Nanobody mutants against trafficking protein particle complex subunit 6A

The surface this nanobody covers on trafficking protein particle complex subunit 6A combines a largely nonpolar patch of helices with the exposed edge of a neighbouring beta strand. All structures and binding effects described here are computed, not measured.

Target sequence: MADAVLFEFLHTEMVAELWTPDPDPGSGGQKTCPSVLESMGFRVGQALGERLPRDTPAFREELDVLKFLCKDLWVAVFQKQMDGLRTNHQGTYVLQDNSFPLLVPMASGLQYLEEAPKFLAFTCGLLCGALHTLGFQSLVTASVAALPACKFQVVIQKP

Starting nanobody: EVQLVESGGGLVQPGGSLRLSCAASGRILSDAPMAWYRQAPGKGRELVAGIGAFGRTDYADSVKGRFTISRDNAKNTLYLQMNSLRPEDTAVYYCAASAEIVYGALAFSESYFDYWGQGTLVTVSS

Backbone model:
Amino acid sequence: MADAVLFEFLHTEMVAELWTPDPDPGSGGQKTCPSVLESMGFRVGQALGERLPRDTPAFREELDVLKFLCKDLWVAVFQKQMDGLRTNHQGTYVLQDNSFPLLVPMASGLQYLEEAPKFLAFTCGLLCGALHTLGFQSLVTASVAALPACKFQVVIQKP
Amino acid sequence: EVQLVESGGGLVQPGGSLRLSCAASGRILSDAPMAWYRQAPGKGRELVAGIGAFGRTDYADSVKGRFTISRDNAKNTLYLQMNSLRPEDTAVYYCAASAEIVYGALAFSESYFDYWGQGTLVTVSS
Repeated sequence: MADAVLFEFLHTEMVAELWTPDPDPGSGGQKTCPSVLESMGFRVGQALGERLPRDTPAFREELDVLKFLCKDLWVAVFQKQMDGLRTNHQGTYVLQDNSFPLLVPMASGLQYLEEAPKFLAFTCGLLCGALHTLGFQSLVTASVAALPACKFQVVIQKP
Repeated sequence: EVQLVESGGGLVQPGGSLRLSCAASGRILSDAPMAWYRQAPGKGRELVAGIGAFGRTDYADSVKGRFTISRDNAKNTLYLQMNSLRPEDTAVYYCAASAEIVYGALAFSESYFDYWGQGTLVTVSS
């Protein structure tokens, strides 16, 4: 509880100090450019993917890894579990949090919804980094229709 | 609720330029993804260019350096500046917009676009 509040404050200050809009020159060379926040999230995710499974059973299949993200990893970072996990059974997963802690403080108006991308970047990186350490390359996309709910689409790439 | 209307298409010679416009009626979130897609006869619809949160853009490899996407949130209008046009750019060009904020690797995937215009024809031939 105190740790969750501390992380929320820290993340908010990280956004305020570190968010720089991607200076994408419009070249179209890459589909997305990682932000500083995404890169930090990726490295933290790598570390969590290394440390946390030591306390859990060995993974038997790809879905077990995604369940680990929704449960153990989410509890470690956000002190809650995700509310849903769906898959097309072809490497696409949708992880849903109906009250995402990093968006809860802004759930008061539409103009705050337009600020949401700043608060999604670290967590997109986090998921990607954790999956990377667990042996999976992935593409992570977050979407927000209404605050404070968030969906994270995870596409596992084949080698 | 939201309607997208494209304009600016037409016939142009190879090497020429056109500027497409897409006027939106109704509420579009200023940082939600918007994109131009195109469909040539007998082919599937493909992403041409997308613009998302904070002006982040992406382009198809075939149009890089020639096309520029931009957005004017005050006028609720999306633009595509097309330079150095080639015959293979001939297609119906569609404006698309998302009802949601989308951030990340596949933010311009077709599945995230809820609103589509009727299209404007661009023909590049001599």

Residues are numbered sequentially along each chain, without an antibody numbering scheme. Mutations are always in the binder, and each mutant is built on the template, the best design so far.

Arg56 in CDR2 grazes target Asp22 and Thr32, while Leu106 in CDR3 rests on target Leu139 and makes a backbone hydrogen bond to Thr141. Is the nanobody predicted to bind worse than the template after R56K and L106F?

Yes, far worse. No reliable binding pose emerges. Phenylalanine may be too bulky beside the strand, but the two effects cannot be separated.

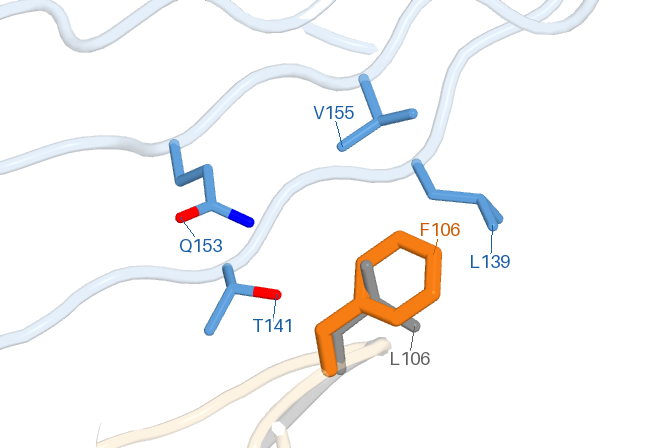
L106F is shown by target Leu139, Thr141 and Val155, with the old side chain gray, the new one orange and target residues blue. Only one of the repeated predictions is pictured each time, with dashes for its possible hydrogen bonds; the text counts only contacts that most of the models share.

Asp58 in CDR2 has no lasting contact, and Val102 in CDR3 skims target residues 141 to 143. Is the D58E, V102I mutant a poorer predicted binder than the template?

Yes, a poorer one. Glu58 brushes target Lys31, Ile102 meets target Ser143, and binder Arg27 gains a salt bridge to target Glu114. These added contacts do not explain the loss.

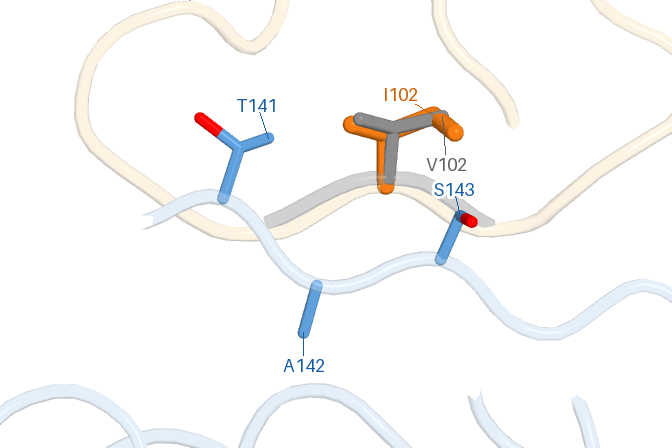
V102I is shown with target Thr141, Ala142 and Ser143.

Gly55 in CDR2 makes no consistent contact, and Leu106 lies against target Leu139. Is G55D with L106H a predicted upgrade for binding?

Yes, it is an upgrade, and it becomes the template. Asp55 lightly touches target Lys31, and His106 keeps leucine's contacts while adding target Val155. The pose shifts, bringing binder Arg27 into a salt bridge with target Glu114 and binder Phe54 onto target Pro34. Attraction between aspartate and lysine may contribute, though neither mutation is tested alone here.

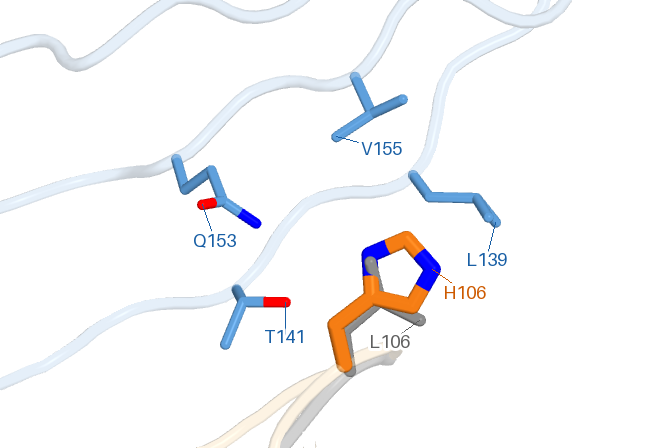
L106H is shown with target Leu139, Thr141 and Val155.

Asp31 in CDR1 only grazes target Glu114 and Pro117, and Arg56 now skims target Lys31, Pro34, Ser35 and Glu38. Is predicted binding worse after D31H and R56M?

No, it is better, and both mutations are kept. His31 settles against target Glu114 and Pro117, while Met56 has no stable partner. Either could relieve repulsion, since one removes a negative charge near Glu114 and the other a positive charge near Lys31.

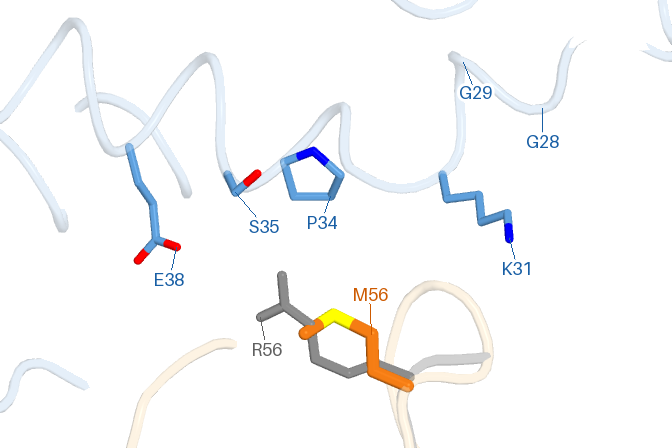
R56M is shown with target Lys31, Pro34, Ser35 and Glu38.

Ala105 in CDR3 touches target Leu139 and pairs backbones with Val140, while His106 contacts target Leu139, Thr141 and Val155. Is the A105V, H106I mutant a poorer predicted binder?

Yes, much poorer. Val105 hardly reaches the strand and Ile106 rests only on target Thr141. Both backbone hydrogen bonds disappear, though other hydrogen bonds form elsewhere. Two adjacent beta-branched side chains may keep the loop from lying close to the strand.

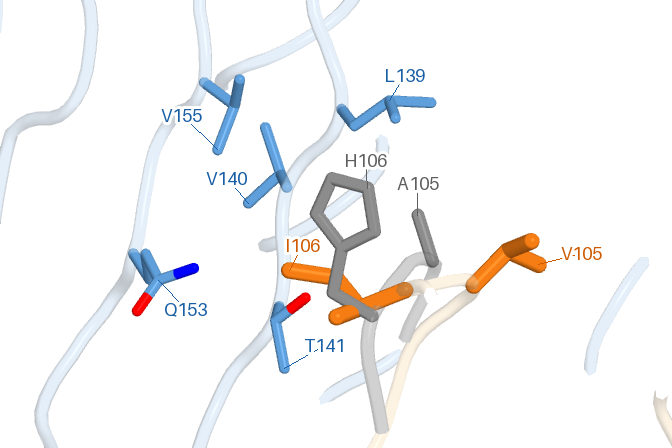
A105V and H106I are shown with target Leu139, Val140, Thr141 and Val155.

Phe54 in CDR2 sits among target Trp19, Pro34, Pro117 and Lys118, and Gly104 in CDR3 brushes target Val140 and Thr141. Is F54R with G104R a predicted upgrade?

No, it is a large downgrade, with no dependable pose. Arginine probably suits the ring's mostly nonpolar surroundings badly, and it may also lack room where glycine passes the strand.

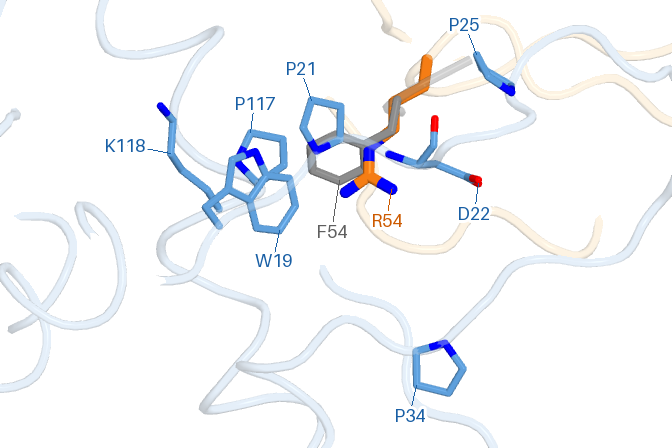
F54R is shown with target Trp19, Pro34, Pro117 and Lys118.

His31 lies against target Glu114 and Pro117. Is the nanobody expected to bind worse after H31N?

No, it is predicted to bind better, and this mutant becomes the template. Asn31 stays against Glu114 and hydrogen bonds to its backbone, while binder Ser30 loses a hydrogen bond to that glutamate. The compact amide probably fits this backbone better than the histidine ring does.

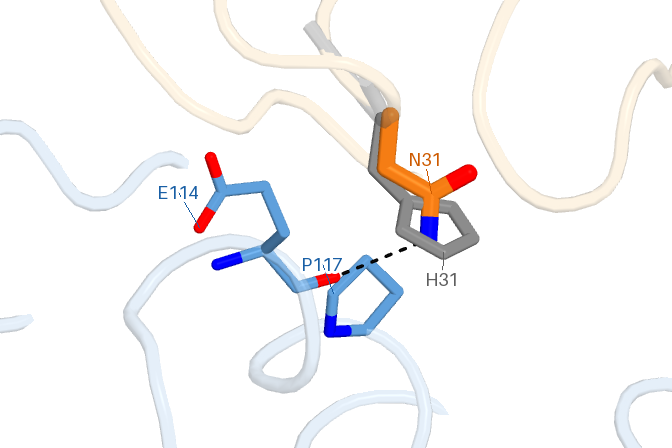
H31N is shown with target Glu114 and Pro117.

Ser30 in CDR1 now makes only glancing contact with target Glu114. Is the S30T mutant a poorer predicted binder?

No, it is about equivalent, and the template stays. Thr30 leans on Glu114, but binder Asn31 stops doing so, which suggests that one contact replaces another.

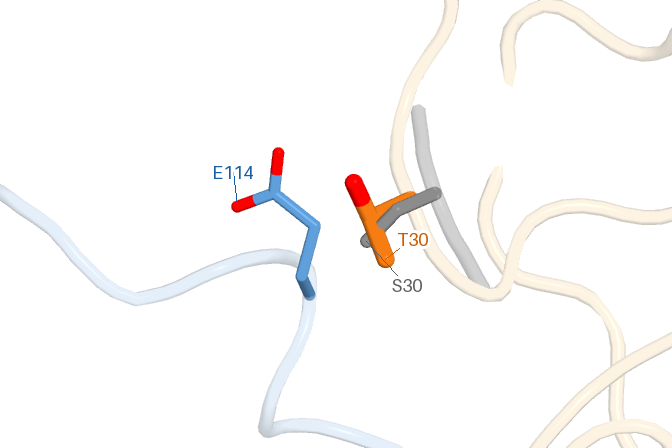
S30T is shown with target Glu114.

Val102 rests on target Ser143. Its neighbour Tyr103 contacts target Pro34, Glu38, Ala121 and Cys124, hydrogen bonds to Glu38 and pairs backbones with Ala142. Is V102Y with Y103S a predicted upgrade?

No, it is a steep downgrade. In a shifted pose, Tyr102 covers target Thr141 and Ser143. Ser103 keeps the backbone pairing and bonds to the backbone of target Pro117, but loses the ring's contacts. A tyrosine one position earlier apparently cannot substitute, perhaps because neighbouring strand side chains point in opposite directions.

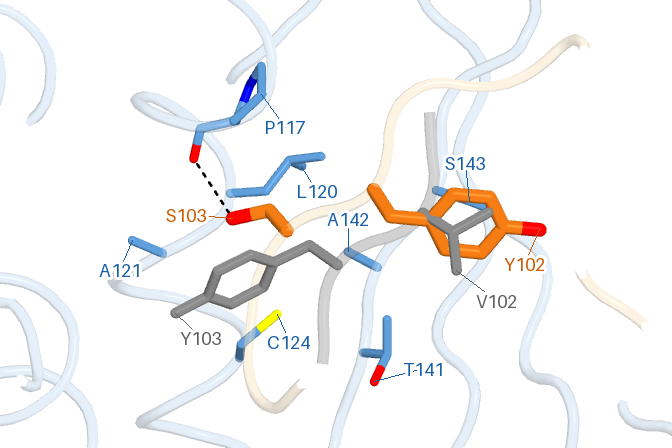
V102Y and Y103S are shown with target Pro117, Ala121, Cys124, Thr141 and Ser143.

Ala53 in CDR2 touches target Pro117, while Ile101 in CDR3 sits on target Leu113 and Pro117 and pairs backbones with Val144. Is the A53F, I101T mutant a poorer predicted binder?

Yes, far poorer. Phe53 spreads across target Trp19, Glu115, Pro117 and Lys118, and Thr101 adds hydrogen bonds to the target backbone at Leu113 and Val144. The pose moves, separating binder Phe54 from Lys118. Crowding at 53 or lost hydrophobic packing at 101 could be responsible.

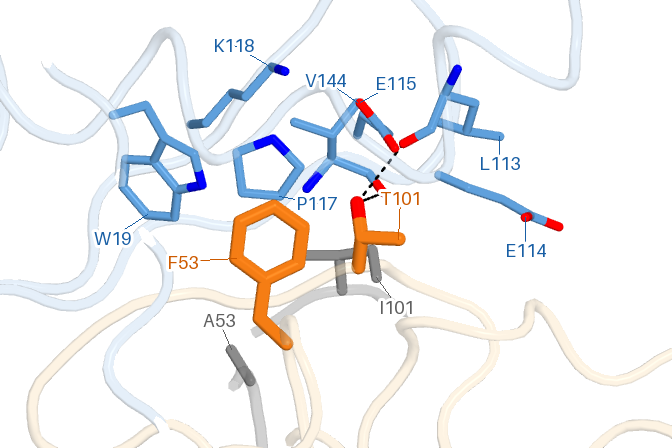
A53F and I101T are shown with target Trp19, Leu113, Pro117 and Val144.

In the template, Ala53 meets only target Pro117. Is predicted binding worse after A53M alone?

Yes, much worse. Met53 still touches Pro117, and the small contact changes elsewhere do not explain so large a drop. Together with the phenylalanine mutant, this suggests that the position needs a small side chain.

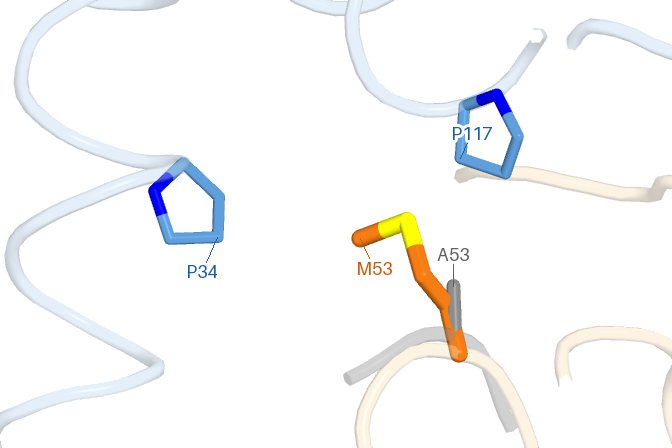
A53M is shown with target Pro34 and Pro117.

Glu100 in CDR3 lies against target Val144 and Ala145, and Tyr103 links the target's strand to its helices. Is E100P with Y103H a predicted upgrade?

No, it is a large downgrade, and the binder cannot be placed reliably. Proline may distort the loop, and histidine may be too short to reproduce tyrosine's bond to target Glu38.

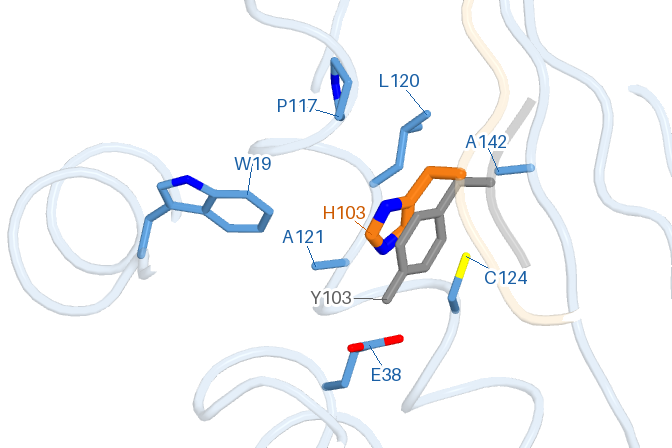
Y103H is shown with target Glu38, Ala121, Cys124 and Ala142.

Leu29 in CDR1 covers target Leu113 and Glu114, while Phe54 contacts target Trp19, Pro34, Pro117 and Lys118. Is predicted binding worse after L29K and F54V?

Yes, far worse. Lys29 retains only Leu113, and Val54 only Trp19. Reduced nonpolar coverage is the likely cause, although each mutation's share is unknown.

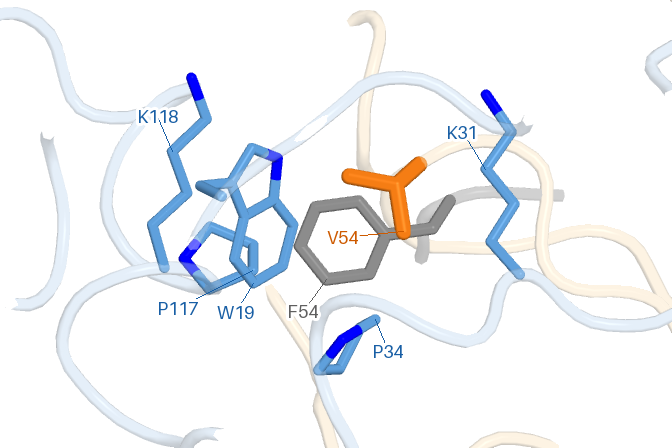
F54V is shown with target Trp19, Pro34, Pro117 and Lys118.

His106 touches target Leu139 and Val155 and makes a backbone hydrogen bond to Thr141. Is the H106L mutant a poorer predicted binder?

No, it is roughly equivalent, and the template keeps histidine. Leucine makes the same contacts. This hints that the earlier gain from G55D with L106H owes more to Asp55.

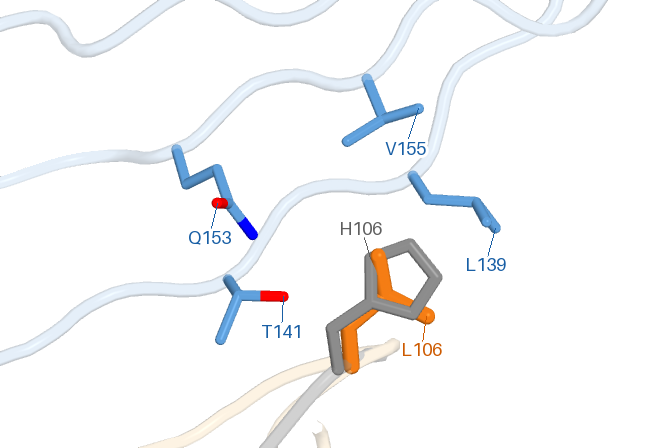
H106L is shown with target Leu139, Thr141 and Val155.

Val102 meets target Ser143, and Tyr103 reaches target Pro34, Glu38, Ala121 and Cys124. Is V102E with Y103V a predicted upgrade?

No, it is a severe downgrade, without a trustworthy pose. Losing tyrosine's bulk and hydroxyl is a plausible cause, though every replacement of Tyr103 comes with a second mutation.

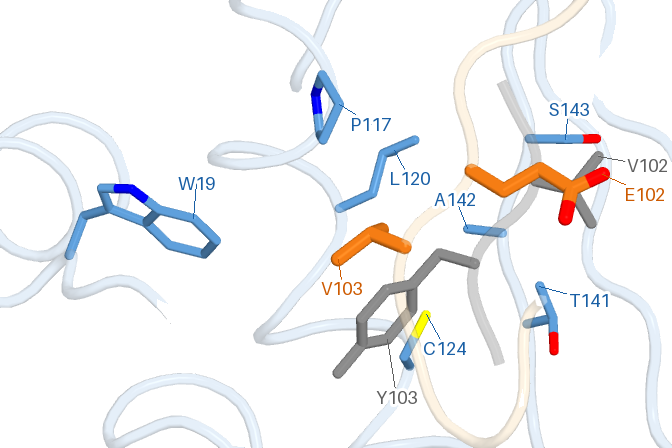
V102E and Y103V are shown with target Pro117, Cys124, Ala142 and Ser143.

The best design overall is the H31N mutant, which differs from the start by D31N, G55D, R56M and L106H. It is predicted to bind far better than the start, with a confidently modelled interface.

Final nanobody: EVQLVESGGGLVQPGGSLRLSCAASGRILSNAPMAWYRQAPGKGRELVAGIGAFDMTDYADSVKGRFTISRDNAKNTLYLQMNSLRPEDTAVYYCAASAEIVYGAHAFSESYFDYWGQGTLVTVSS

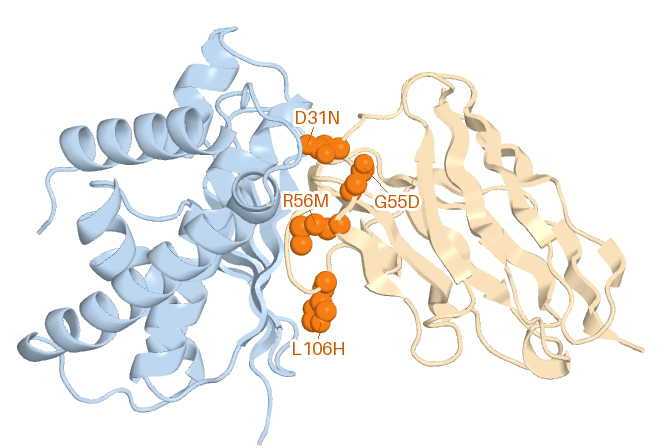
The final complex has the target in pale blue, the binder in pale orange and the side chains that differ from the start as orange spheres.

The predictions favor a CDR3 that runs along the target's strand, with binder residues 101, 103 and 105 pairing backbones with target Val144, Ala142 and Val140. The preferred side chains are a hydrophobic isoleucine at 101, tyrosine at 103 reaching target Glu38, small residues at 104 and 105, and either histidine or leucine at 106.

Against the helices, they favor binder Leu29 on target Leu113, a small Ala53 on target Pro117, an aromatic Phe54 beside target Trp19, and Asn31 bonding to the backbone of target Glu114. Binder Asp55 and Met56 may help, on less direct evidence. The clearest thing to avoid is bulk at 53. The double mutants also argue against shrinking the rings at 54 and 103, putting charge on the nonpolar patch, and crowding the loop where it meets the strand.